The starting design is a 77-residue, three-helix minibinder set against a DUF5678 domain-containing protein from a Caldilineaceae bacterium. All structures and outcomes here are computed, so gains and losses describe predicted interface quality, untested by experiment.

Target sequence: MAQTQIKEKLNVLIDSLPTEQAELVLDFAILLRQRQAQAVDPNQTAIEANPWETALADAETYWFQLSEATRSQYKGKTVAILHDQILDSDVELAALRERVTRAYPDQPVLYLPADAEQLPPLFVRGPRFQ

Starting binder sequence: MSLKELGEFVMDRAERYFYRFLRYLKYLKEKYDLSEEEINEIIREYRESMLKALEKEFPEEARPFILTFLIIMFPNQ

Modelled complex:
Amino acid sequence: MAQTQIKEKLNVLIDSLPTEQAELVLDFAILLRQRQAQAVDPNQTAIEANPWETALADAETYWFQLSEATRSQYKGKTVAILHDQILDSDVELAALRERVTRAYPDQPVLYLPADAEQLPPLFVRGPRFQ
Amino acid sequence: MSLKELGEFVMDRAERYFYRFLRYLKYLKEKYDLSEEEINEIIREYRESMLKALEKEFPEEARPFILTFLIIMFPNQ
């Protein structure tokens, strides 16, 4: 989907929102731009592994290395993963997050829908797109 | 759940996808001699896949947050 099409869809959605809700989307955008402004050049060590991001990446790797049979047991749910362990699961993300943060405060827990695909393969078939 | 809380969950999830992509893109740039056009195509493909994943993971009410994230974080696509 082109950037222009995404902007058009967003404008339609925002136009239909009560002012209070539109302000929440604006607050989201402001916070996100602040985080983006703190991002360093992609070629710098800004994406150097910090322990929190490394733990989340490792948890995601662990999930996709499980058998399909194991993952399918959680169909329709979100799983909470810490290190190499599935801590909990729930159909409702808010309930899951509340329980897990209470039981595991300040831990790098990954919340991943069981039905989520691994991030899509990037079609780089060598040095050139062919 | 409140709309504000939903936005917070979207930001959390989308940022994890985005930063993992930046790490993977860095790896590709180091391994391959990619042209600017090839890099832009990779970015566009990833954005599209990320949109589909987030739309599947979150209810329709989250869509304004999802679209806002993509517009800001993928500015020239």

The binder's third helix lies along the target's N-terminal helices, with Leu67 and Ile71 against target Ile6 and Leu10, and Phe65, Thr68 and Phe69 around target Phe28. The first helix adds Met11 to that hydrophobic patch, while its Asp12, Glu15 and Arg20 form salt bridges with target Arg97, Arg35 and Glu60, respectively. The second helix hydrogen-bonds to the target's N-terminal end. Each design below makes substitutions in the best binder so far, called the reference, and is compared with it.

What does Phe18Tyr + Leu67Arg do to the starting design?

It gives a predicted gain and becomes the reference. Tyr18, in the first helix, grazes target Pro42, where phenylalanine had no lasting partner. Arg67 gives up leucine's packing against target Ile6, Lys9 and Leu10 and only brushes Leu13. The binder shifts, losing hydrogen bonds to target Met1 but forming salt bridges from Arg13 to target Glu60 and from Lys56 to target Glu117. These may outweigh the lost packing, though neither substitution can be credited alone.

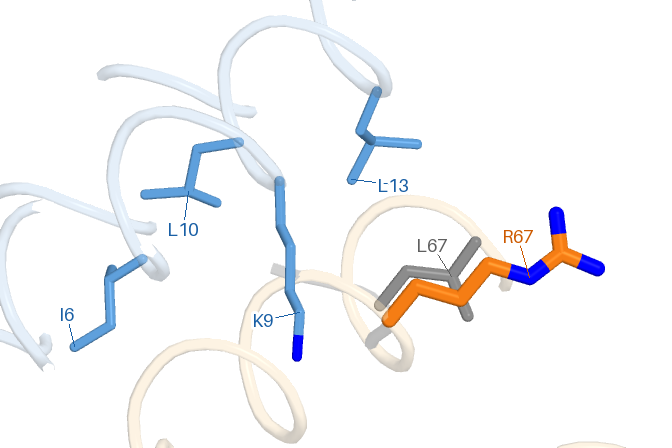
Leu67Arg beside target Ile6, Lys9, Leu10 and Leu13, with the old side chain gray, the new one orange and target residues blue. Here and below, any dashes link polar atoms that lie close in one sampled model; the text follows the consensus of the predictions, so the two can differ.

How does Arg20Lys + Arg23Trp fare?

The result is a large predicted loss. In the reference's first helix, Arg20 pairs with target Glu60 and rests on Leu119, while Arg23 skims target Ile47, Glu53 and Ala57. The new design cannot be placed reliably, so its contacts are unknown. Lysine may pair less well, or tryptophan may be too bulky.

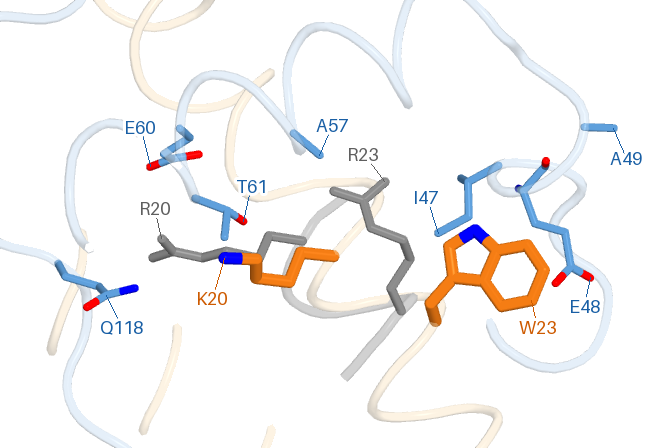
Arg20Lys + Arg23Trp laid onto the earlier design's pose, near target Ile47, Ala57 and Glu60.

What happens with Arg16Met, in the first helix?

The prediction is essentially unchanged, and the reference stays. Arginine lies against target Leu56 and Leu110, whereas methionine keeps only Leu56. Elsewhere, binder Tyr17 gains a hydrogen bond to target Glu60 and binder Arg23 a salt bridge to target Glu53. Arg16 has no salt bridge in this pose, which may make its charge dispensable.

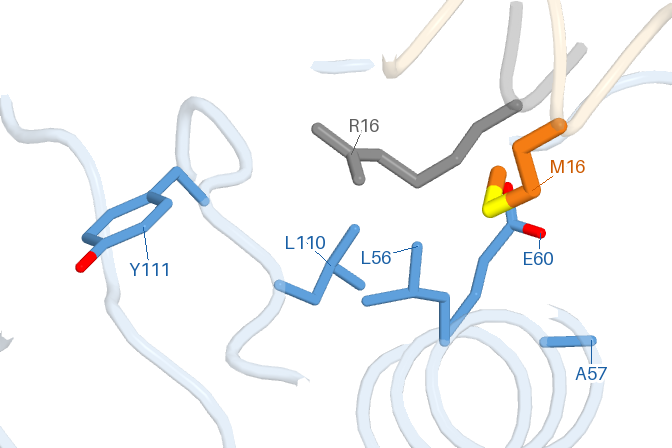
Arg16Met among target Leu56, Ala57, Glu60, Leu110 and Tyr111.

Does shortening two side chains with Leu28Val + Glu41Asp matter?

It brings no clear predicted change and is not kept. Binder position 28 trades a faint touch on target Val124 for one on Pro127. In the second helix, Asp41 loses the salt bridge that glutamate made with target Arg125. That pair may contribute little, or new packing elsewhere, such as binder Arg16 on target Ala57, may compensate.

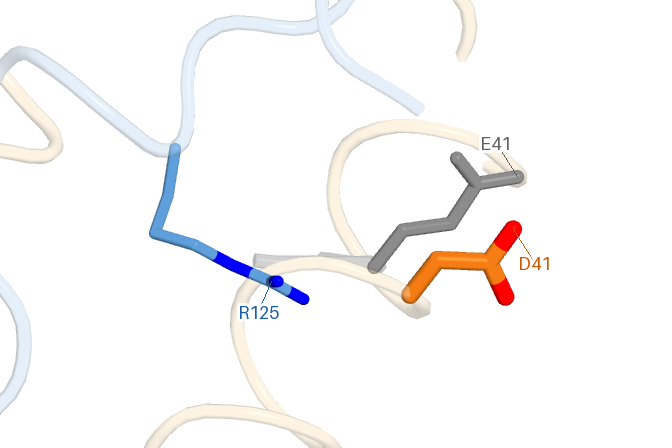
Glu41Asp next to target Arg125.

What comes of Met11Phe + Phe65Leu?

A large predicted loss follows, with no dependable placement of the binder. In the reference, Met11 contacts target Phe28, Leu31, Leu32 and Arg35, and Phe65 covers target Leu24, Val25 and Phe28. Both replacements are hydrophobic, so shape is the likely problem: a rigid ring replaces a flexible chain, and a smaller side chain replaces a ring. Either could be responsible.

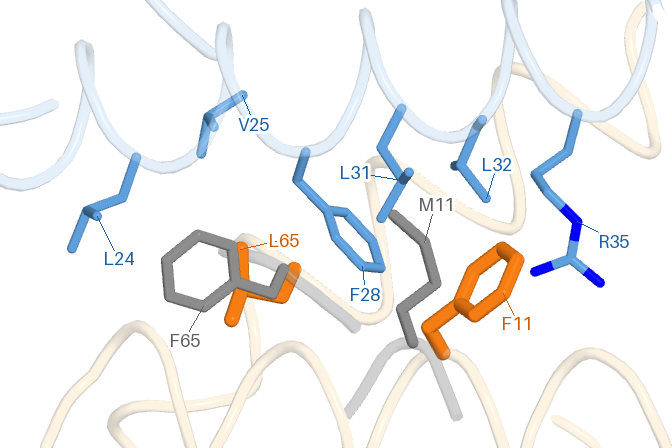
Met11Phe + Phe65Leu with target Leu24, Val25, Phe28, Leu31, Leu32 and Arg35.

And Glu15Phe + Phe65Ile?

This design shows a large predicted loss. Phe15 abandons the salt bridge to target Arg35 and settles on target Phe28, Leu31 and Leu32, while binder Met11 and Val10 lose contacts in that patch. Ile65 reaches target Gln21 and Val25 but no longer Leu24 or Phe28. The pair seems to disturb the fit around target Phe28.

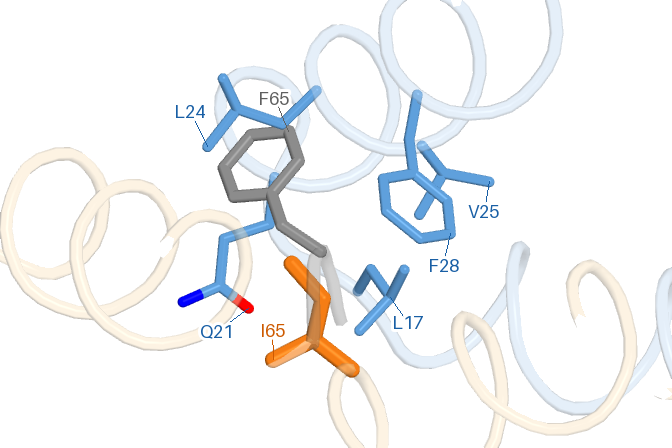
Phe65Ile facing target Leu17, Gln21, Leu24, Val25 and Phe28.

How does Glu15Phe + Tyr32Leu compare?

It is predicted to be about level with the reference, which stays. Phe15 again loses the salt bridge but lies against target Leu32 and Arg35. In a binder loop, Leu32 meets target Pro127 and Phe129, where tyrosine only grazed Val124. That Phe15 is tolerated here points toward Phe65Ile as the trouble in the previous design, although the new loop contacts could be masking a cost.

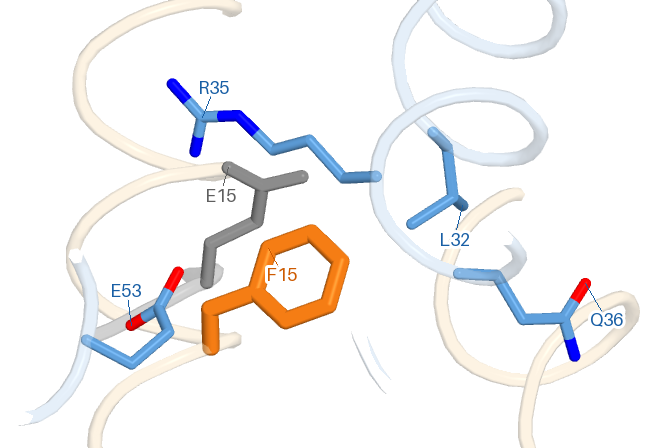
Glu15Phe near target Leu32, Arg35, Gln36 and Glu53.

What is the effect of Lys31Asn + Thr68Met?

The effect is a predicted loss. Binder position 31 has no lasting target contact either way. Thr68 sits against target Leu10, Phe28 and Ala29, and the longer methionine leaves Leu10 while adding Val25 and Leu32. Meanwhile binder Val10 loses target Phe28, and binder Met11 loses target Leu31. The extra bulk may push neighbouring side chains off the patch.

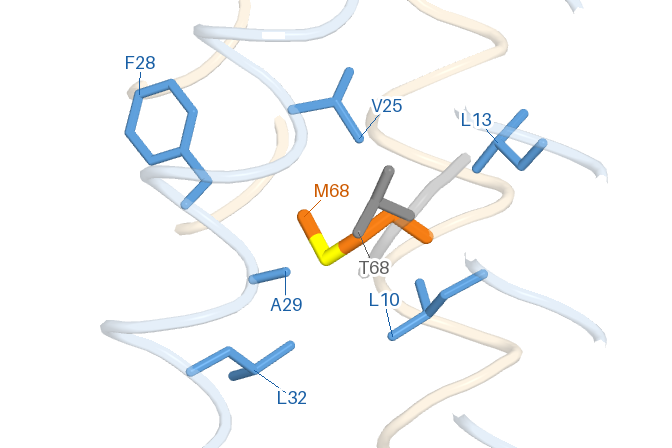
Thr68Met among target Leu10, Val25, Phe28, Ala29 and Leu32.

What about Lys26Arg, late in the first helix?

This substitution yields a predicted gain and is carried forward. Lysine paired with target Glu48. Arginine instead pairs with target Glu53, hydrogen-bonds to the backbone of Ile47 and rests on Ala49. Its broad guanidinium group can serve several acceptors at once, which plausibly suits this site. The gain comes even though binder Arg13 and Lys56 lose their salt bridges.

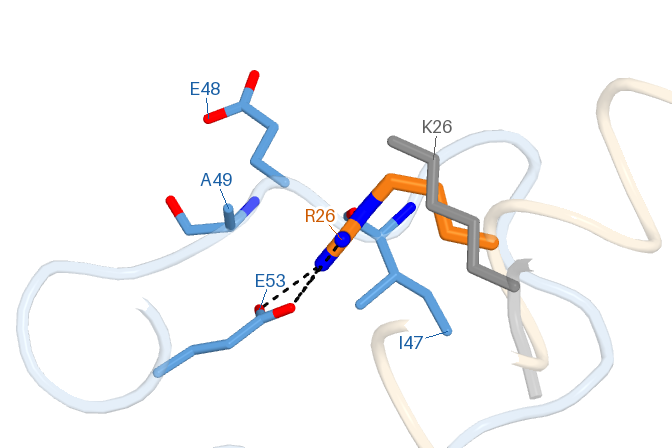
Lys26Arg with target Ile47, Glu48, Ala49 and Glu53.

Where does Phe9Ile + Arg67Leu lead?

It leads to a predicted gain, and both substitutions enter the reference. Ile9, in the first helix, keeps phenylalanine's contact with target Leu93 but drops Pro113. Leu67, the starting residue, recovers target Ile6, Lys9 and Leu10, and binder Arg47 hydrogen-bonds to target Met1 and Gln3. Restored hydrophobic packing is an appealing explanation, but its share cannot be separated from that of Ile9.

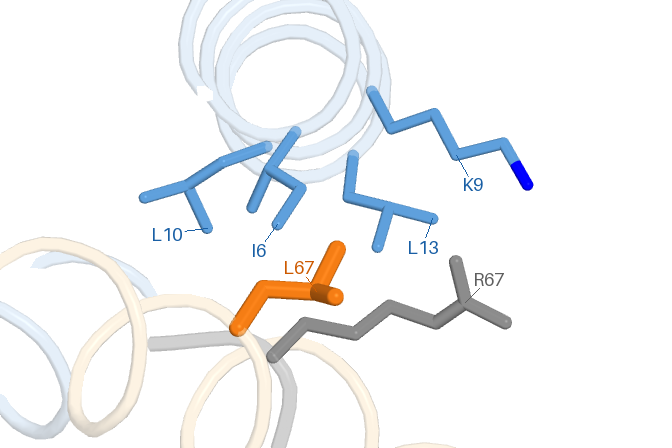
Arg67Leu beside target Ile6, Lys9, Leu10 and Leu13.

Does Arg13Leu + Tyr24His change the picture?

No appreciable gain or loss is predicted, and neither substitution is kept. In the first helix, Arg13 rested on target Leu119 and Tyr24 on target Val124, and their smaller replacements only skim those partners. These contacts may be secondary, or offset by a new hydrogen bond from binder Arg20 to the backbone of target Pro120.

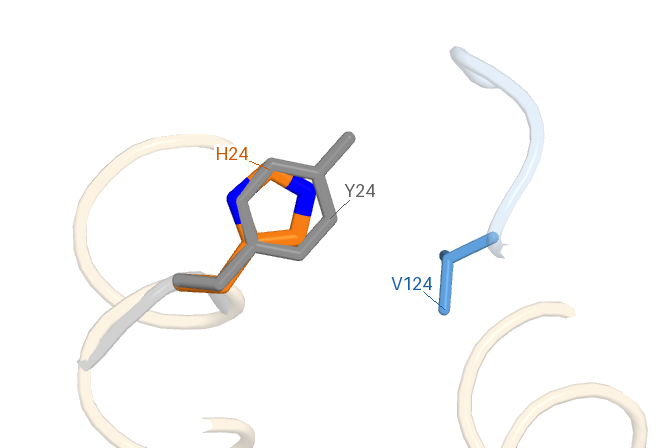
Tyr24His next to target Val124.

What does Arg16Met + Ala53Gln bring?

It brings a large predicted loss. In the current reference, Arg16 forms a salt bridge with target Glu60 and lies against Leu110, Leu112 and Leu119. Methionine retains only target Leu110 and Leu112, and binder Arg13 and Tyr17 also leave target Leu119. In the second helix, Gln53 touches target Leu122 as alanine did, so the contacts cast more suspicion on position 16.

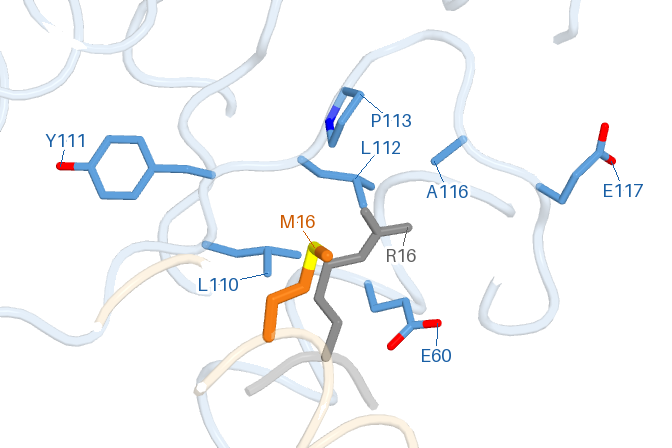
Arg16Met near target Glu60, Leu110, Tyr111 and Leu112.

What if the pair is Arg16Met + Tyr46Arg?

The predicted loss is again large. The binder shifts, and Met16 lies by target Leu56, Ala57 and Glu60 with no charge to offer. In the second helix, Tyr46 covered target Leu122 and Val124, whereas arginine hardly reaches Pro121 and Leu122. Binder Asp12 also loses its salt bridge to target Arg97. Either substitution could contribute.

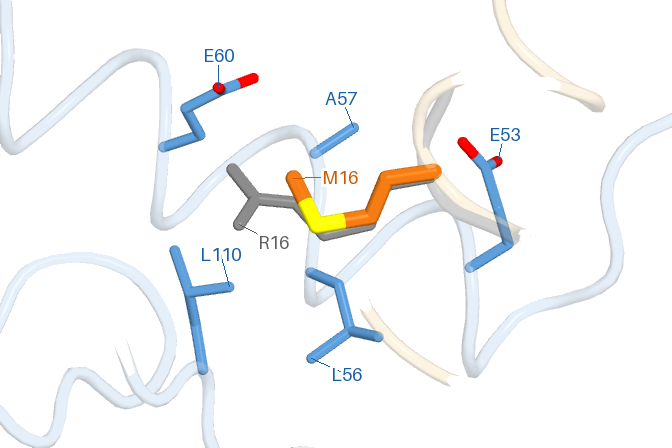
Arg16Met with the old binder laid onto the new pose, near target Leu56, Ala57, Glu60 and Leu110.

How does Arg16Met alone behave in this reference?

Alone it produces a large predicted loss, so the two preceding losses need no second cause. Methionine keeps only target Leu110. The same substitution was neutral earlier, when Arg16 had no salt bridge and less packing. Its cost therefore seems to depend on the job arginine is doing, which now includes pairing with target Glu60.

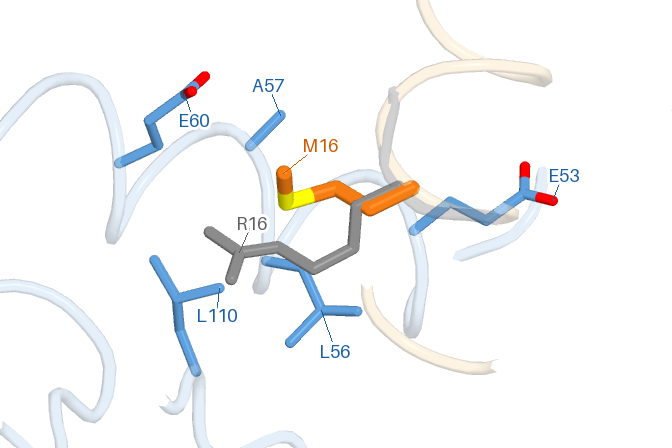
Arg16Met beside target Glu53, Leu56, Glu60 and Leu110, with the old binder laid onto the new pose.

What follows from the reversal Arg26Lys?

Going back to lysine causes a large predicted loss. The salt bridge to target Glu53 gives way to simple contact with Ile47, and binder Tyr19 comes off target Trp52. Together with the earlier gain from arginine, this suggests that positive charge is not enough and that reach and hydrogen-bonding geometry matter.

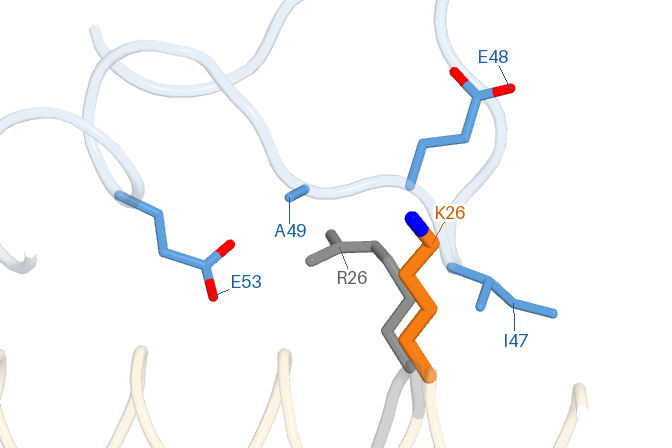
Arg26Lys with target Ile47, Glu48, Ala49 and Glu53.

How does the third helix take Phe69Leu?

The outcome is a predicted loss. Phenylalanine spans target Phe28 and Leu32, while leucine reaches only Phe28, and binder Ile9 also loses target Leu93. A few contacts appear elsewhere but apparently do not make up for the ring's wider coverage.

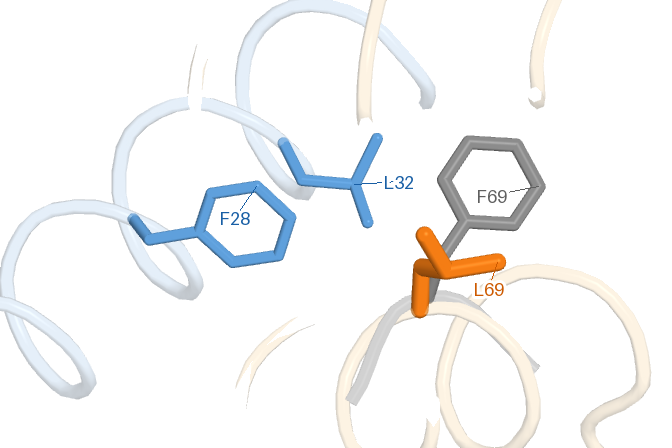
Phe69Leu facing target Phe28 and Leu32.

What does Gly7Ser do in the first helix?

It leaves the prediction about where it was and is not adopted. Serine rests on target Phe28, which glycine only approached, while binder Pro64 loses target Val25. There seems to be room for a small side chain, with no evident benefit.

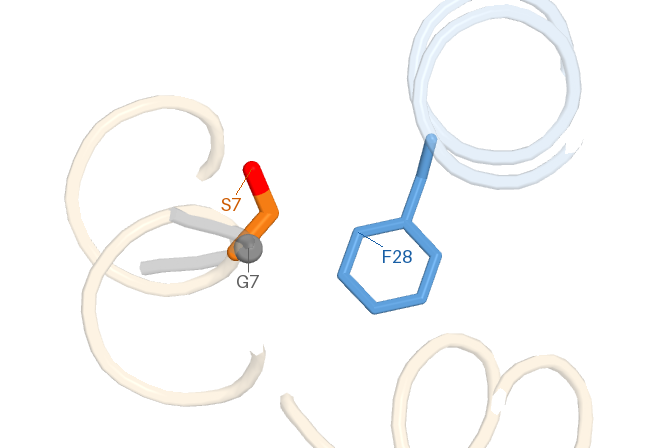
Gly7Ser next to target Phe28.

The best design overall carries Phe9Ile + Phe18Tyr + Lys26Arg, with Leu67 restored. It represents a large predicted gain over the start, and its interface is modelled with confidence.

Final binder sequence: MSLKELGEIVMDRAERYYYRFLRYLRYLKEKYDLSEEEINEIIREYRESMLKALEKEFPEEARPFILTFLIIMFPNQ

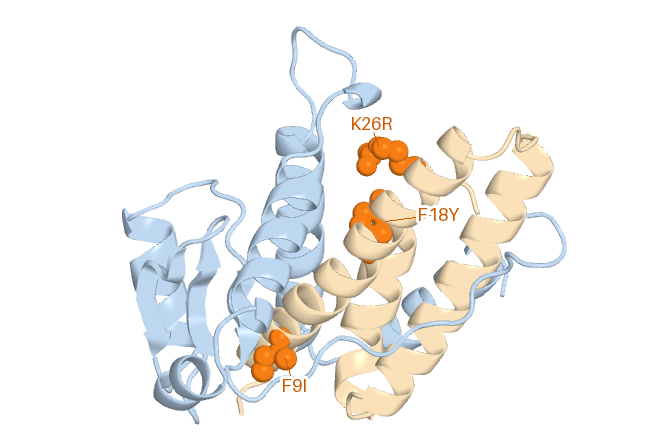
The whole final complex, with the target pale blue, the binder pale orange and the side chains that differ from the start as orange spheres.

What does this target want from a binder?

The predictions favor a closely fitted hydrophobic surface around target Phe28, built from binder Met11, Phe65, a compact Thr68 and Phe69, of which only Phe69 was tested alone. Binder Leu67 and Ile71 extend that surface over target Ile6 and Leu10. The clearest preferences are for arginine at binder position 26, facing target Glu53, and, in the final pose, at position 16, where it pairs with target Glu60 and lies along nearby leucines. Binder Arg20 also pairs with target Glu60, though it was changed only together with Arg23. Ile9 and Tyr18 belong to the best binder, but their separate contributions are unknown.

The predictions argue against lysine at binder position 26, methionine at 16 once its salt bridge has formed, and shrinking the aromatic rings or adding large side chains around target Phe28. The substitutions tried at binder positions 7, 13, 24, 28, 32 and 41 appear in designs with little predicted change, so those sites seem to allow more freedom.